Designing a minibinder against an alphaproteobacterial succinate dehydrogenase

The surface this binder covered was mainly one face of a target helix, lined with methionines, threonines, a leucine and some very small residues, together with a neighbouring helix and the loop after it. The target was a succinate dehydrogenase sequence from Alphaproteobacteria, possibly just one domain, and the binder was a pair of helices totalling 68 residues. All structures and outcomes here were computed, and none was confirmed by experiment.

Target: MPVSRTKSLLAIATLALSGCVAGESMMQETTRSLARTAVNGAANHYLPGVNVSPYTDCVINNAQTGELMQLAQYASAGANGATQAWPVVRTIASRPEATQCLIQSLSATDLLKVGGASL

Starting binder: SAVLRRLRSRYNFYSQIYRRLRRQWRRRGGGGEEAEEDERLMRLVRRAMRFFAREMRAVRAAERAAAA

A model of the two together, with the target as the first chain:
């Protein structure tokens, strides 16, 4: 029985498991920061006058991983970034959990502006 | 290996974003609030790139040791 092969497979497996957890944490932190910039840009463009910070928080906290990765790519797309990000932002914001977050976090005036833009 | 391909894909994802951020930062002339945000994001993305580069080196070393 090749003990060295078994040890090597365990070492690779251990490294992969550690890298998987740390890699997911690194991706989440970095991708969320990039996605946040894209959502802020889209909200500033499409929701002028709204306090975008709580809006963005609700969107980011209710986004799926794939949506965060999509949004992250739009953080570096300049003026086009807001236009590209907006459909993804609206999809997220329309979810029950995100809508509840917005109702709890935004002023009545901001909620009216958001409701009009989401249509 | 599958592990290396996954790590390289993650590195390439952030590398592409980093290059776009750098181009955007250059267009803004390196000053102002928008350029400061670009610089912050570039630092974060570079940190992620360095992490995955280190992970790739570690996996390659382990695979070399397993082949010996």
């Amino acid at each position: 029985m090749p003990v060295s092969r078994t040890k090597s497979l365990l070492a690779i497996a251990t490294l992969a498991l550690s890298g998987c957890v740390a890699g997911e944490s690194m991706m989440q932190e970095t991708t969320r920061s990039l996605a946040r910039t894209a959502v802020n840009g889209a909200a500033n463009h499409y929701l002028p006058g709204v306090n975008v910070s709580p809006y963005t928080d609700c969107v980011i906290n209710n986004a799926q991983t794939g949506e965060l990765m999509q949004l992250a790519q739009y953080a570096s797309a300049g003026a086009n970034g807001a236009t590209q990000a907006w459909p993804v932002v609206r999809t997220i914001a329309s979810r029950p959990e995100a809508t509840q977050c917005l109702i709890q976090s935004l002023s009545a005036t901001d909620l009216l502006k958001v409701g009009g833009a989401s249509l | 290996s599958a592990v290396l391909r996954r790590l390289r894909s993650r590195y390439n994802f952030y590398s592409q974003i980093y290059r776009r951020l750098r181009r955007q930062w250059r267009r803004r002339g390196g000053g102002g609030e928008e350029a400061e945000e670009d610089e912050r994001l570039m630092r974060l993305v570079r940190r992620a790139m360095r992490f995955f580069a280190r992970e790739m080196r570690a996996v390659r070393a382990a695979e070399r040791a397993a082949a010996a």

Each variant was made from the best design so far and compared with it. Every substitution was in the binder.

After V45A, in the second helix, the binder showed a large loss in predicted affinity. V45 had rested against the target's L34, and the alanine variant could not be placed reliably on the target. Trimming valine to a methyl group probably left that leucine poorly covered.

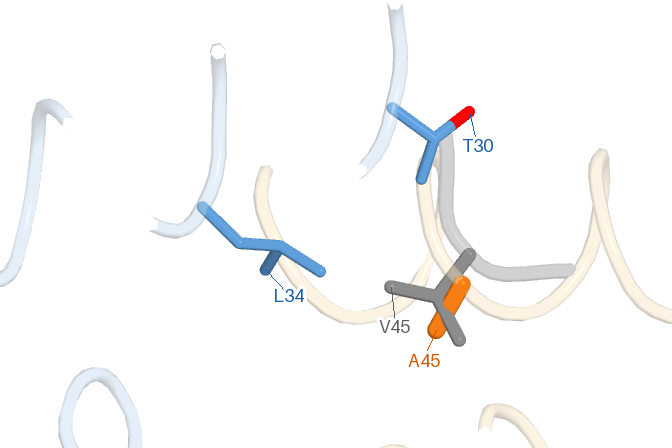
V45A near target T30 and L34, with the old side chain in gray, the new one in orange and target residues in blue. Dashes in these pictures mark polar contacts in a single prediction; the text counts only contacts that most of the models share.

The thing to know about A58R is that it left the modelled interaction about as strong as before. A58, further along the second helix, had touched the target's L15, whereas arginine found no lasting partner. That small contact seemed dispensable, so the starting design stayed.

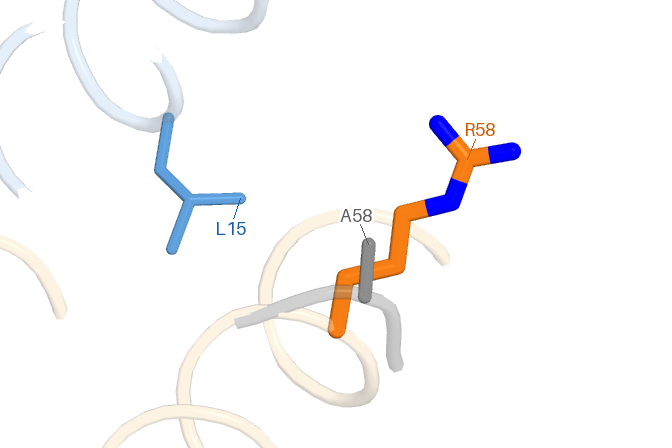
A58R beside target L15.

The F52K substitution severely compromised predicted affinity. F52, in the second helix, had lain against the target's G23 and M27, and with lysine there was no dependable binding geometry. Glycine leaves an opening on a helix surface that a flat ring can cover, and a flexible, charged chain was presumably a poor replacement.

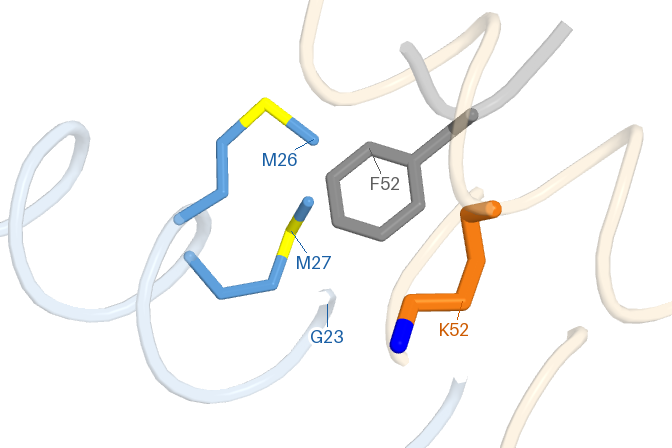
F52K with target G23, M26 and M27.

Put simply, R40M was predicted to make the binder stick less tightly. R40, in the second helix, had only grazed the target's S33 and T37, yet the methionine variant's placement was uncertain. Arginine may have suited this polar edge better, but such faint contacts did not really explain the loss.

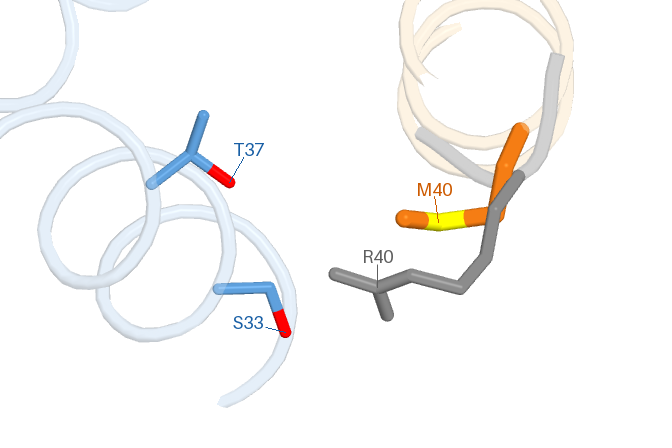
R40M near target S33 and T37.

In the calculations, A66H appeared to be neutral. Near the binder's C-terminus, alanine had just brushed the target's S8, while histidine leaned on both S8 and I12. The extra contact at this far end brought no evident benefit, and it was not kept.

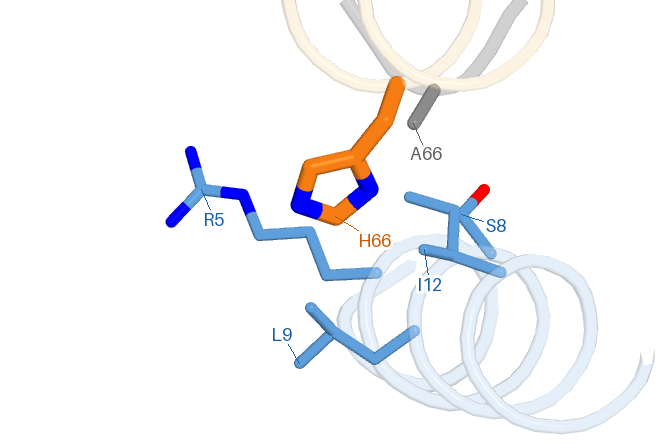
A66H with target R5, S8, L9 and I12.

After F13W, in the first helix, computed affinity fell. F13 had sat against M69 and Q73 on the target's neighbouring helix, and the tryptophan variant had no trustworthy docked position. The larger double ring may have been too bulky for that spot.

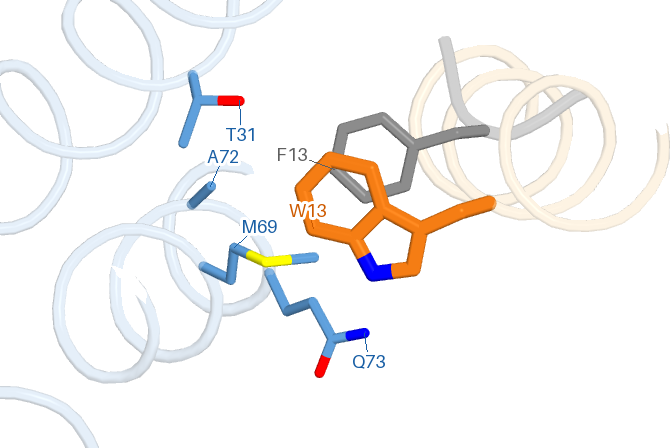
F13W among target T31, M69, A72 and Q73.

The thing to know about F52E is that it greatly weakened the predicted interaction. Again the ring over the target's G23 and M27 was gone, and again the binder could not be positioned with confidence. Since both charges fared badly, the likely problem was the loss of a large nonpolar group, whichever charge replaced it.

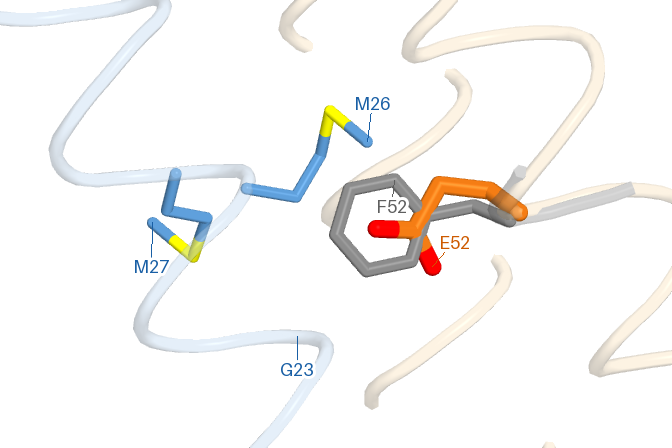
F52E with target G23, M26 and M27, the variant laid onto the earlier design's pose.

The E55D substitution compromised modelled affinity. E55, in the second helix, had skimmed the target's L15 and G19, and the shorter aspartate skimmed only G19. Binder F52 also lost M27 and binder L41 lost S33, but both had happened with A58R at no cost. Aspartate's weaker preference for helices might have mattered, though the contacts gave no clear answer.

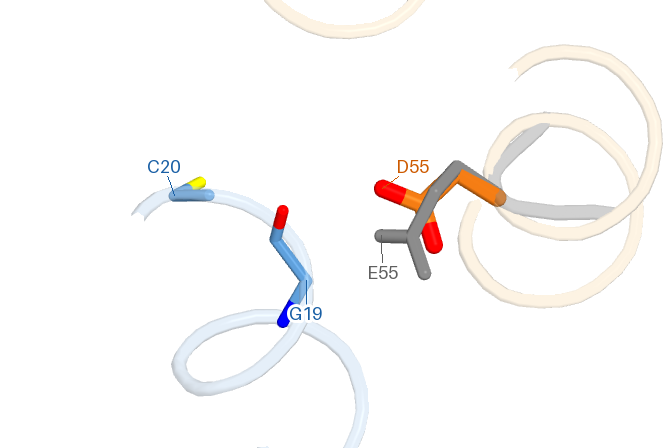
E55D near target G19 and C20, the old binder laid onto the new pose.

Put simply, R10Y was predicted to make the binder stick far more tightly. R10, in the first helix, had formed a salt bridge with the target's E24 and lain against M27. Tyrosine gave up the salt bridge and kept the methionine contact, while binder Y14 gained the target's L34 and binder L41 left S33. An aromatic ring is a good partner for methionine, and that plausibly outweighed an exposed charge pair. This became the best design so far.

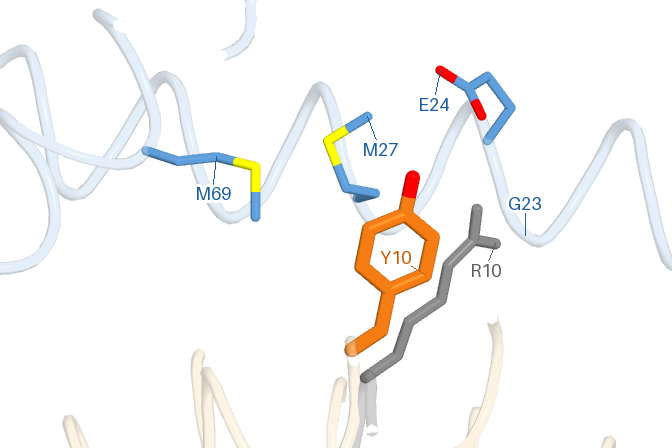
R10Y with target G23, E24, M27 and M69.

Computationally, L44E appeared to compromise binding badly. L44, in the second helix, had made nonpolar contact with the target's T30. Glutamate instead hydrogen-bonded to the target's S33, as did binder R40. Those bonds apparently could not pay for losing leucine and bringing a charge up to the greasy centre of the site.

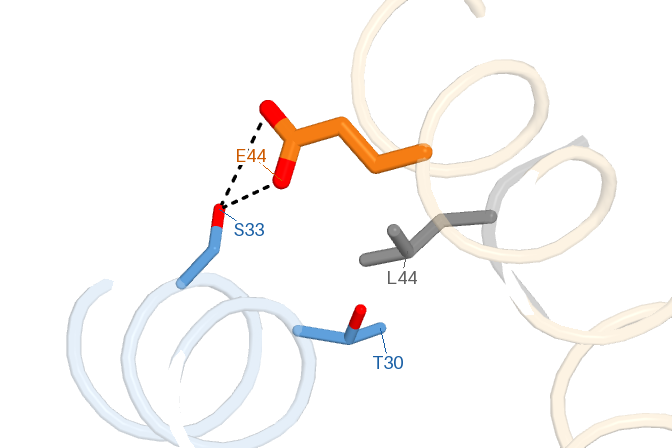
L44E beside target T30 and S33.

After A48L, predicted affinity was on a par with the R10Y design. A48, in the second helix, had faced the target's M26 and T30, and leucine reached M27 as well. Binder R47 gained M26 and L41 regained S33, but binder Y14 lost its T30 contact and its hydrogen bond to the M27 backbone, and F51 lost A22. The added bulk seemed to trade some contacts for others, and alanine stayed.

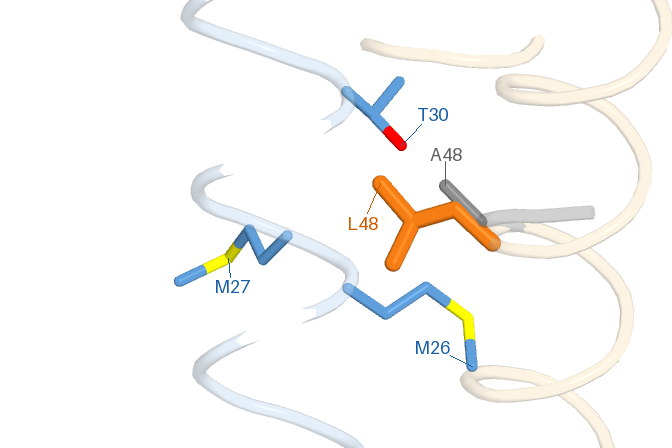
A48L with target M26, M27 and T30.

The thing to know about Y14F is that it strengthened the modelled interaction. Y14, in the first helix, had hydrogen-bonded to the target's T31 and the M27 backbone while touching T30 and L34. Phenylalanine dropped those bonds and nestled against M27, T30 and L34, suggesting that a plain ring suited this mostly nonpolar patch better than a buried hydroxyl.

Elsewhere, binder F13 gained the target's M27, R20 bonded to the Q73 backbone, and Q24 switched its hydrogen bond from G78 to S76. Binder L21 and E37 let go of S76 and T37, respectively. R10Y/Y14F was carried forward as the best design so far.

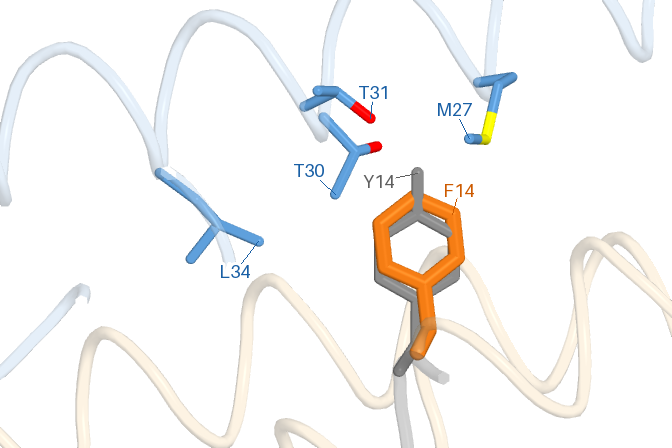
Y14F among target M27, T30, T31 and L34.

The A48L substitution, now made on R10Y/Y14F, compromised predicted affinity. Leucine again added the target's M27 to M26 and T30, but this time the binder shifted. Its R6 and Y10 both lost the target's E24, which they had engaged in the R10Y/Y14F model, despite new hydrogen bonds from binder Q24 to the A77 backbone and from E37 to T37. In both backgrounds leucine seemed to gain contact at the expense of other positions, so there was probably little spare room.

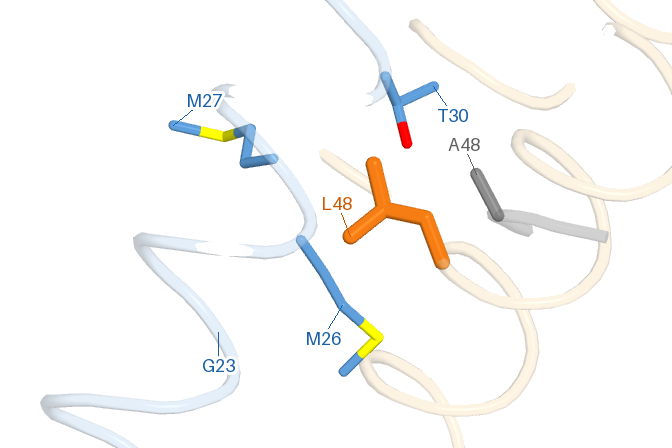
A48L with target G23, M26, M27 and T30.

Put simply, R6H was expected to leave the binder sticking just as before. R6, near the start of the first helix, had made a salt bridge with the target's E24, and histidine offered a hydrogen bond instead. A full positive charge seemed unnecessary there, and the substitution was not adopted.

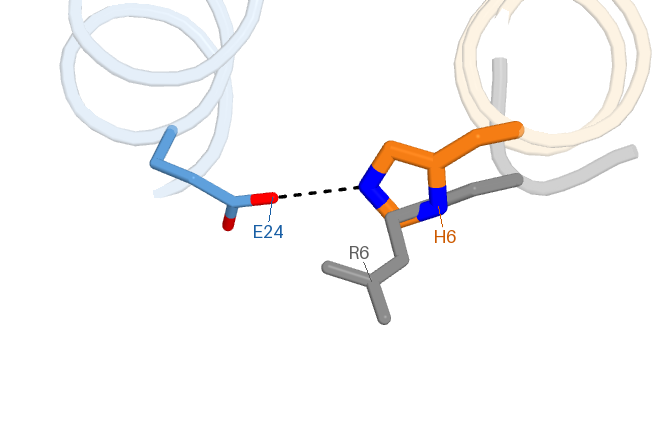
R6H beside target E24.

In the modelling, S15A appeared to be neutral. Neither serine nor alanine at this first-helix position held a persistent contact with the target, which fitted a site outside the interface. Serine was retained.

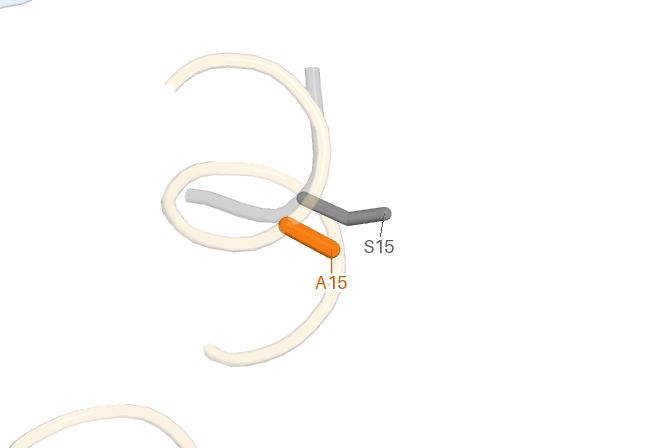
S15A, with no target residue close enough to be drawn.

After R6N, computed affinity again matched the best design so far. Asparagine only brushed the target's E24, so the salt bridge was lost without apparent cost, although binder L44 gained T30 and R47 gained M26. Together with R6H, this suggested that the pairing contributed little. Arginine stayed.

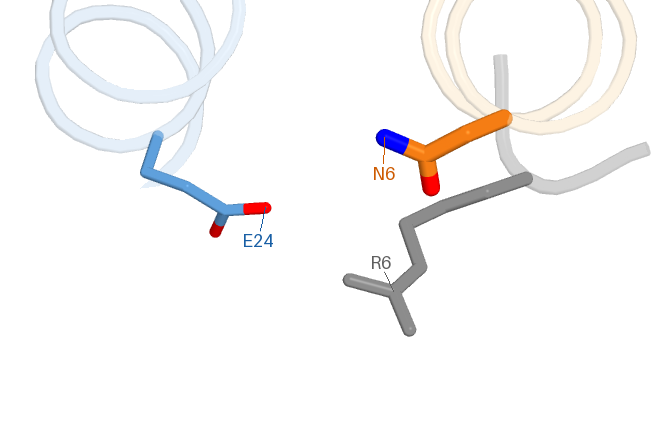
R6N beside target E24.

The best design overall was R10Y/Y14F, predicted to bind far better than the starting binder and with a confidently modelled interface.

Final binder: SAVLRRLRSYYNFFSQIYRRLRRQWRRRGGGGEEAEEDERLMRLVRRAMRFFAREMRAVRAAERAAAA

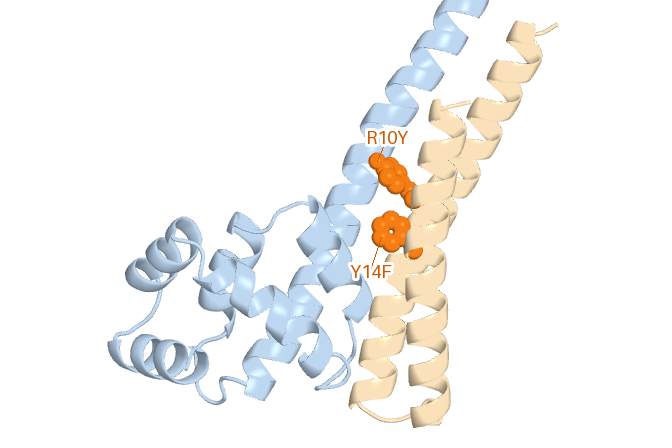
The whole final complex, with the target in pale blue, the binder in pale orange and the side chains changed by R10Y/Y14F as orange spheres.

For this target, the predictions favored nonpolar coverage of the helix face running through G23, M26, M27, T30 and L34. On the binder's first helix, that meant tyrosine at 10 against M27, phenylalanine at 14 across M27, T30 and L34, and phenylalanine over tryptophan at 13. On the second, it meant F52 over the glycine, L44 and V45 by the target's L34, and a small alanine at 48. Binder F51 and the hydrogen bonds around the target's A75 to N80 loop also featured in the final model, but were not tested directly.

The predictions argued against charges at binder positions 44 and 52, shrinking 45, and enlarging 13 or 48. They also preferred keeping R40 and E55, for unclear reasons, while positions 6, 15, 58 and 66 tolerated the substitutions tried. Around the target's M27, aromatic contact appeared to be worth more than the salt bridge and hydrogen bonds it replaced.